Target, the copper chaperone PCu(A)C from Novosphingobium: MRRKSLIVPLAFAALAACSGKPDASTPATEAAPSGAPSEAPAAVPASGPALSDATVQLPAVPGRPAVAYFTLNSDVNGKLVSVAVAHFARAEMHESKMEGGAMTMSPVDAVPIAPGKPISFAPGGYHVMLFDMDGSLKPGDTTDLTATLDSGAKVNAKAKVTAPGGDMKM

Starting design, a 79-residue minibinder: MRYRMYGDVENMPVGDPELERLVRELKRNATERNIRRVVRRLRRRFPGVDVVREGGEVTILVYNDYAYPIRMLFFREVQ

Predicted complex (target, then binder):
């Protein structure tokens, strides 16, 4: 008795069929990523920091910086610490303000945010200078703008790309 | 050649009376001759002035010590 264990090789034949298909590692793992990674960032619910009215004005002269403007609303206190715009290698926040009886432009490291106090990046105030454009953007395009808060939170918006001066022409 | 100013964007108000006077002159009368004359005067007063000519339009960009223009003036050809 006991010597018929070799007949169980038929079960190994089924496993041998599996051996010709080293796919066992694939099917169970593959199901996990099937939908979530392809999801673009959806519109953010009404709560939390939000960007609106984002624009990027292209430079009139090649090699000069572009400029970004937007409004940032927040439901928490904190600071806006950086801005990034797709298709530009570098971005700097700047402020126009009166100093010593003259208007000047200077870099800023952070802009305070607070509930009920929208921060406007607009001519004559805060603006983002955008450098080293890859040259792919045209008036009428959109690009991605990302604001980073001191908490590490990121706020995203689509920015409309405009010609120099955009809708701010009189 | 005649133009009309259709845009005047003040990115940084510098309070310069000569700049304001020259802008008013071009709002009243933007001939090619006047544009060239005004650009020459602006170049003596400001460290940078760019003139972009494209498709029947002229754009004047005025710079102070910054890479971004303090003033942009937009002109289109009139018939």
């Amino acid at each position: 008795m006991r010597r018929k264990s070799l007949i169980v090789p038929l079960a190994f034949a089924a496993l041998a069929a599996c051996s010709g298909k080293p796919d066992a590692s694939t099917p169970a793992t593959e199901a996990a990523p099937s939908g979530a990674p392809s999801e673009a960032p959806a519109a953010v619910p009404a709560s939390g920091p939000a960007l609106s009215d984002a624009t990027v004005q292209l430079p009139a002269v090649p090699g000069r910086p572009a400029v970004a403007y937007f409004t940032l609303n927040s439901d928490v206190n904190g600071k806006l610490v950086s801005v990034a715009v797709a298709h530009f290698a570098r971005a700097e926040m700047h402020e126009s303000k009166m100093e010593g009886g003259a208007m000047t432009m200077s870099p800023v490291d952070a802009v305070p945010i607070a509930p009920g106090k929208p921060i406007s990046f607009a001519p004559g105030g805060y603006h983002v200078m955008l450098f080293d454009m890859d040259g792919s953007l045209k008036p009428g395009d959109t690009t991605d703008l990302t604001a980073t808060l001191d908490s590490g939170a990121k706020v995203n918006a689509k920015a409309k790309v405009t010609a120099p001066g955009g809708d701010m022409k009189m | 050649m005649r133009y009309r100013m259709y845009g005047d964007v003040e990115n940084m108000p510098v309070g310069d009376p000569e700049l304001e006077r020259l802008v008013r002159e071009l709002k009243r009368n933007a001939t090619e001759r006047n544009i060239r004359r005004v650009v020459r005067r602006l170049r003596r007063r400001f460290p940078g002035v760019d003139v972009v000519r494209e498709g029947g339009e002229v754009t004047i960009l005025v710079y102070n010590d910054y890479a971004y223009p303090i003033r942009m003036l937009f002109f289109r050809e009139v018939q």

The site spans target strands carrying Val67, Tyr69, Met103 to Pro107, His127 and Met129. Target loops add Ala60, Val61, Arg64, Pro65, Gly124 and a stretch from Pro164 to Met170. Much of this surface is nonpolar, with positive charges at Arg64 and Lys169.

All structures and outcomes here are computed predictions, untested by experiment. Each trial is built on and compared with the current lead, initially the starting design.

## Trial 1

Problem: What happens with Y6R, D50S and F74M, all in binder strands?

Solution: Predicted affinity is lower. In the lead, Asp50 forms a salt bridge with target Arg64, while Tyr6 and Phe74 lie against target Lys169. Serine gives up the charge pairing and arginine may repel the lysine, but the variant cannot be placed reliably, so neither explanation is established.

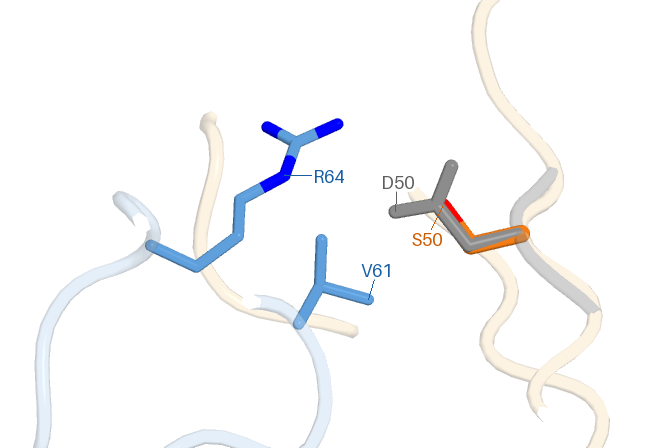
D50S overlaid on the lead's pose near target Val61 and Arg64, with the old side chain gray, the new orange and target residues blue. Each close-up shows one of several predicted models, with close polar atoms joined by dashes; the text counts only contacts that most of the models share.

## Trial 2

Problem: How do E10D, M12L and M72R fare together?

Solution: The variant ranks worse, and its position is uncertain. The lead's strand residues Glu10 and Met72 only graze the target, whereas loop residue Met12 rests along target Met103, Thr104 and Met105. Branched leucine may fit there less well, though any of these swaps could contribute.

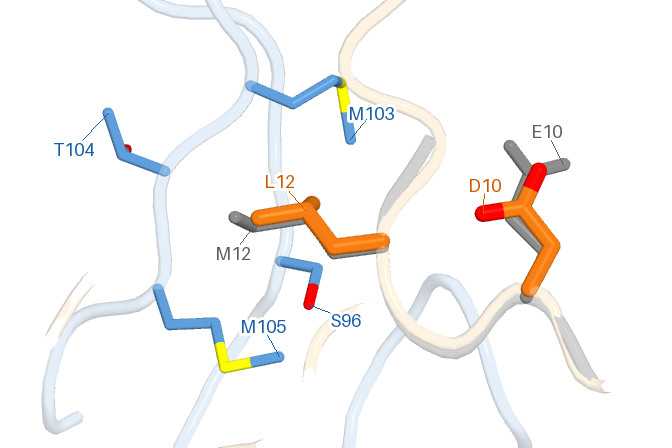
M12L and E10D on the lead's pose, with target Ser96 and Met103 to Met105.

## Trial 3

Problem: What does the loop swap P13K do alone?

Solution: It is predicted to diminish binding. Pro13 sits against target Met103, and no dependable arrangement emerges with lysine. Proline's nonpolar ring probably suits methionine while also stiffening the binder loop.

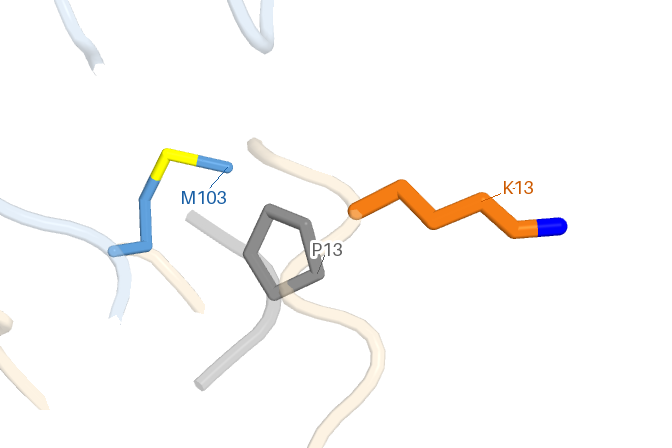
P13K beside target Met103.

## Trial 4

Problem: How does the design respond to Y63W, Y66I and F74D?

Solution: It becomes a poorer predicted binder, with no clear binding mode. In the lead, Tyr63 hydrogen-bonds to target Arg64, Tyr66 to the backbone of target Met105, and Phe74 meets target Pro164, Gly165 and Lys169. Losing the hydroxyls, or placing a charge beside proline, could be responsible.

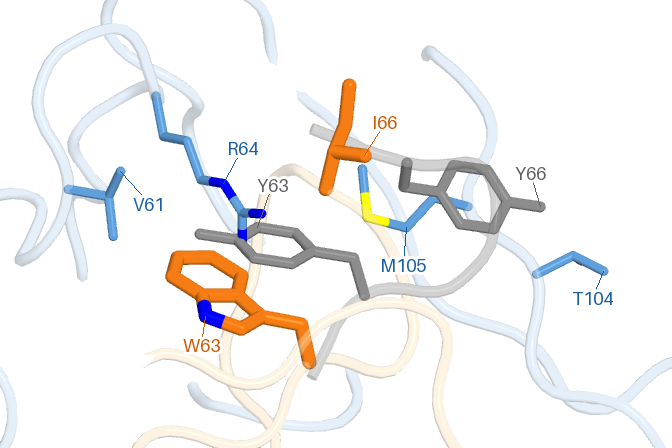
Y66I and Y63W with target Val61, Arg64, Thr104 and Met105.

## Trial 5

Problem: What follows from D50K, Y68R and F74Y?

Solution: The set is predicted to destabilize the complex. Lys50 reverses the charge facing target Arg64, and Arg68 replaces a loop aromatic resting on target Val67. Both look like poor chemical matches, although the new contacts cannot be determined.

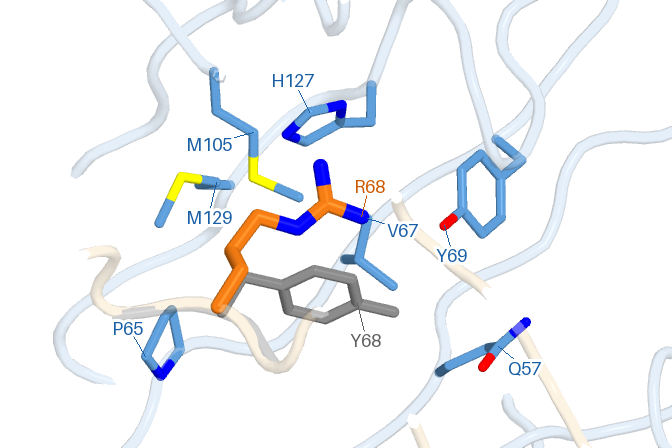
Y68R on the lead's pose, with target residues including Val67, Tyr69 and Met129.

## Trial 6

Problem: Does M72E, in the binder's fourth strand, matter?

Solution: It ranks worse and leaves the binder's placement in doubt. Met72 only brushes target Gln57 and Gly165, so the contacts do not explain the loss.

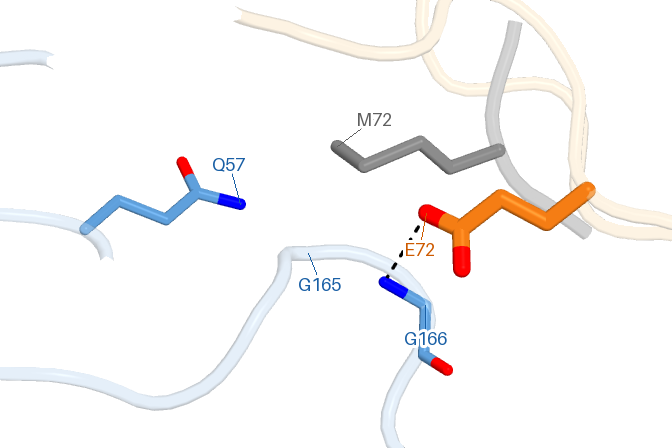
M72E near target Gln57, Gly165 and Gly166.

## Trial 7

Problem: Where do N11W, L61K and Y68V take the design?

Solution: Predicted affinity is lower, with no trustworthy geometry. The lead's Asn11 shares a backbone hydrogen bond with target Gly124, while Leu61 and Tyr68 contact target Ala60 and Val67, respectively. Tryptophan might crowd the loop, lysine might suit alanine poorly, or valine might be too short.

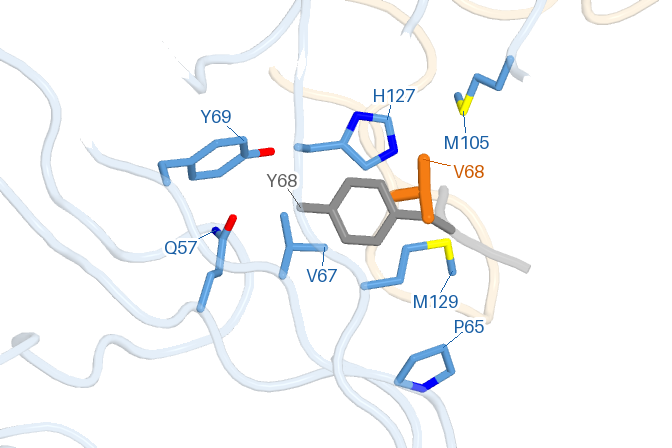
Y68V among target residues including Val67, Tyr69, Met105 and His127.

## Trial 8

Problem: What is the effect of A67G, which removes a methyl group from a binder loop?

Solution: The variant ranks far better and becomes the current lead. Ala67 presses against target Pro65, whereas Gly67 only skims Pro65 and Met129, and the binder shifts. Pro13 gains a backbone hydrogen bond with target Met103, Tyr6 reaches target Met168, and Tyr66 meets target Pro107.

In exchange, Val9 leaves target Lys169, and Tyr63 and Tyr66 lose their hydrogen bonds to target Arg64 and Met105. Glycine's smaller size or greater backbone freedom plausibly permits a better overall fit.

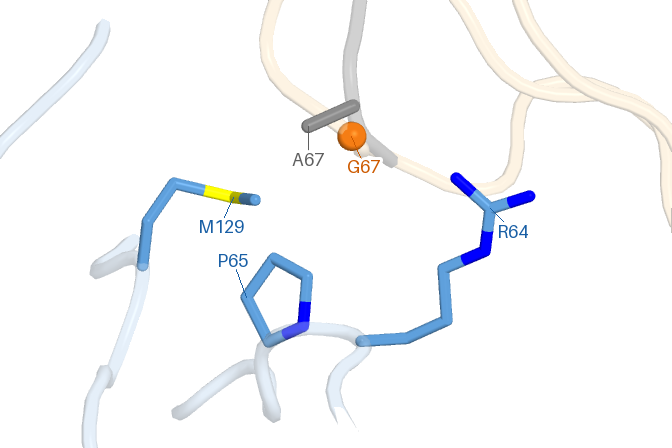
A67G with target Arg64, Pro65 and Met129.

## Trial 9

Problem: With Gly67 in place, what do the strand swaps E57R, L61H and M72E do?

Solution: They are predicted to boost binding, and all pass into the current lead. Glu57 has only marginal contact with target Lys169, but Arg57 lies against target Met170, as binder Tyr6 and Arg76 now do too. His61 keeps leucine's contact with target Ala60 and adds Pro164. Glu72 stays peripheral, near target Gln57 and Pro164.

Wider coverage of this target loop may explain the gain. M72E ranks worse alone on the starting design, and its contribution here cannot be separated from the others.

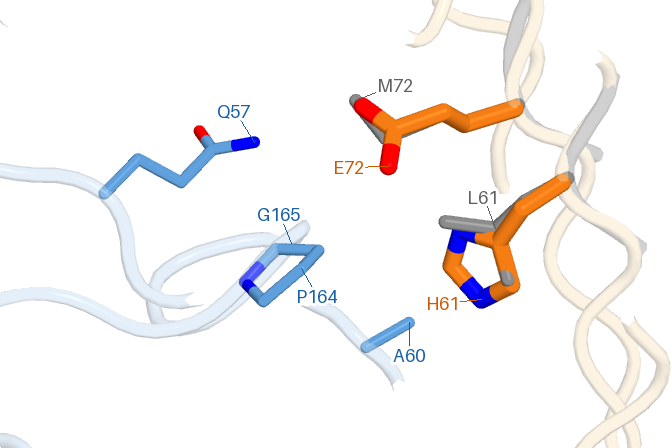
L61H and M72E with target Gln57, Ala60, Pro164 and Gly165.

## Trial 10

Problem: How does a variant with M12Q, Y63I and Y68I compare?

Solution: It is a far poorer predicted binder, without a reliable placement. The lead's Tyr68 now nestles among target Val67, Met105, His127 and Met129 and hydrogen-bonds to Tyr69. Isoleucine lacks that reach and hydroxyl. Losing Tyr63's ring beside target Arg64, or making binder position 12 polar, may also cost.

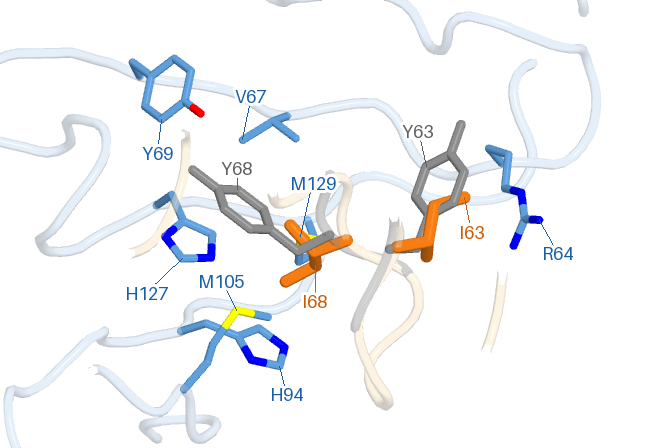
Y68I and Y63I on the lead's pose, with target residues including Arg64, Val67 and Tyr69.

## Trial 11

Problem: What does F74I change by itself?

Solution: Predicted affinity is lower. Phe74 covers target Pro164, Gly165 and Met168, while Ile74 makes no consistent contact. Binder Asn11 also loses its bond to target Gly124. Val52 and His61 leave target Ala60, though His61 picks up target Val61. The flat ring may therefore help seat the wider interface.

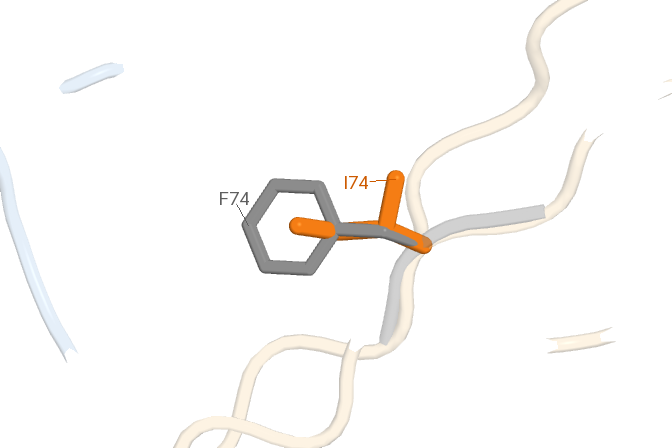
F74I with the old binder laid onto the new pose, and no target residue close enough to draw.

## Trial 12

Problem: How does F74W fare at the same position?

Solution: It ranks worse. Trp74 retains the contacts with target Pro164, Gly165 and Met168, but His61 loses target Pro164 and Arg76 loses target Met170. The larger ring seems to fit at its neighbours' expense.

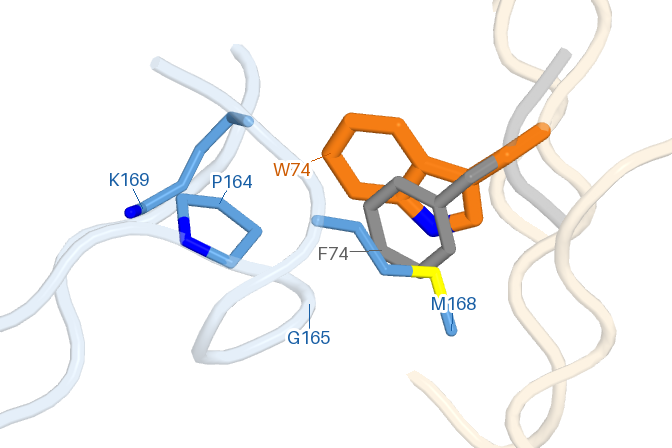
F74W with target Pro164, Gly165, Met168 and Lys169.

## Trial 13

Problem: What comes of M12V, P13M and R76F?

Solution: They are predicted to destabilize the complex greatly, leaving its geometry unresolved. The lead's Met12 spans target Ser96 and Met103 to Met105, Pro13 bonds to the backbone of target Met103, and Arg76 touches target Met170. A shorter side chain and a looser loop may undo that fit, consistent with trials 2 and 3, but no swap is isolated.

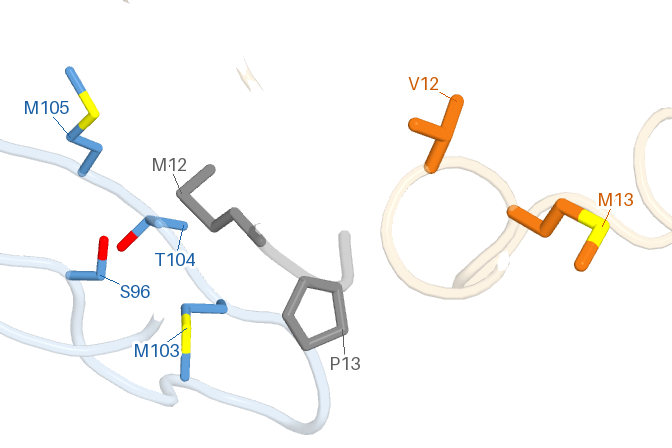
M12V and P13M on the lead's pose, beside target Ser96 and Met103 to Met105.

## Trial 14

Problem: What is the result of Y6W, H61Y and Y63W?

Solution: Predicted affinity is far lower. In the lead, Tyr6 lies along target Met168 to Met170, His61 meets target Ala60 and Pro164, and Tyr63 flanks target Arg64. Each swap enlarges a ring on a binder strand, so crowding is plausible, though the modelled complex is too uncertain to show it.

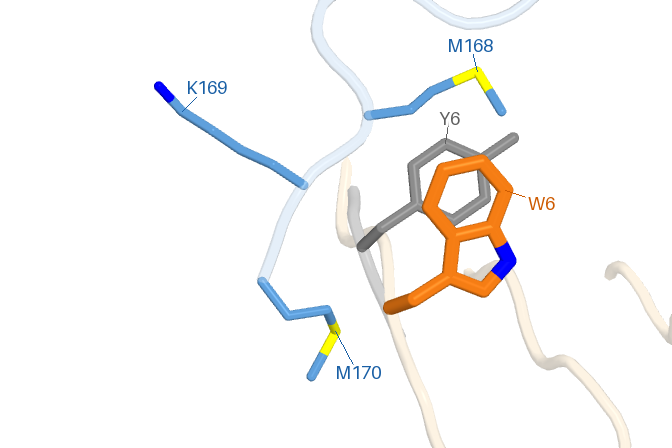
Y6W with target Met168, Lys169 and Met170.

## Trial 15

Problem: How do P13F, Y68W and R76E affect the design?

Solution: It ranks far worse, and no convincing binding mode appears. The swaps remove the proline at target Met103, the hydroxyl bonded to target Tyr69 and the long arginine against target Met170. Any of these losses could matter.

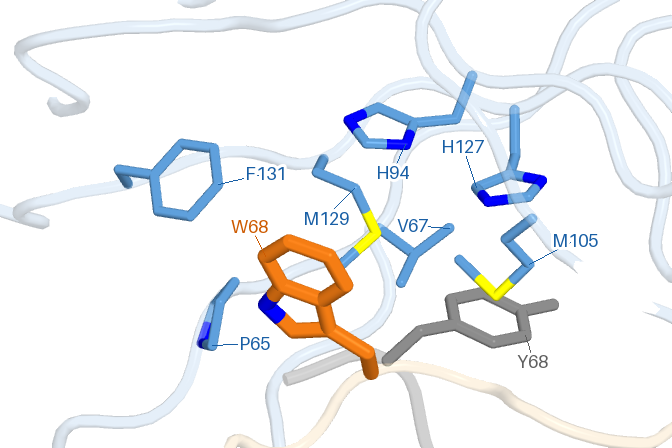
Y68W among target residues including Val67, His94, Met105 and Met129.

## What this target wants

The best design carries E57R, L61H, A67G and M72E. It ranks far better than the start, and its interface is predicted with confidence.

Its sequence: MRYRMYGDVENMPVGDPELERLVRELKRNATERNIRRVVRRLRRRFPGVDVVREGGRVTIHVYNDYGYPIRELFFREVQ

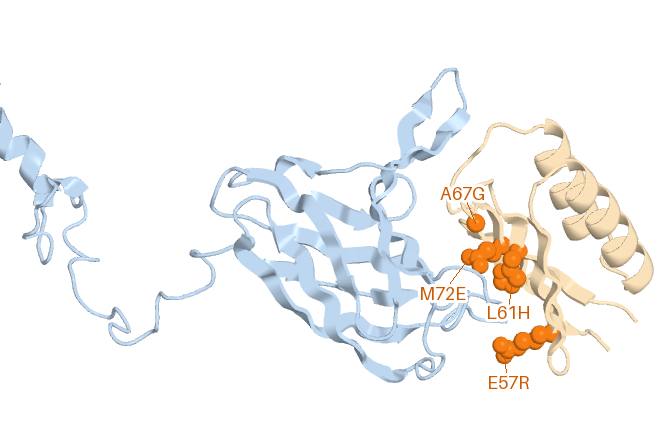
The final complex, with the target pale blue, the binder pale orange and side chains that differ from the start as orange spheres.

The predictions favor glycine at binder position 67, the only swap shown to help alone. Beside it, Tyr66 meets target His94, Met105 and Pro107, while Tyr68 offers a ring to the patch around target Val67 and a hydroxyl to target Tyr69. In another binder loop, Asn11 and Pro13 supply backbone hydrogen bonds, with flexible, nonpolar Met12 lying along target Met103 to Met105.

Against the target's Pro164 to Met170 loop, the favored binder presents Tyr6, Arg57, His61, Phe74 and Arg76. Evidence is clearest at position 74, where phenylalanine ranks above both isoleucine and tryptophan. Target Arg64 is met by acidic Asp50 and aromatic Tyr63.

The predictions argue against replacing binder Pro13 or Phe74. More tentatively, since those swaps come in groups, they disfavor resizing the interface tyrosines, replacing Met12 or removing the negative charge at position 50.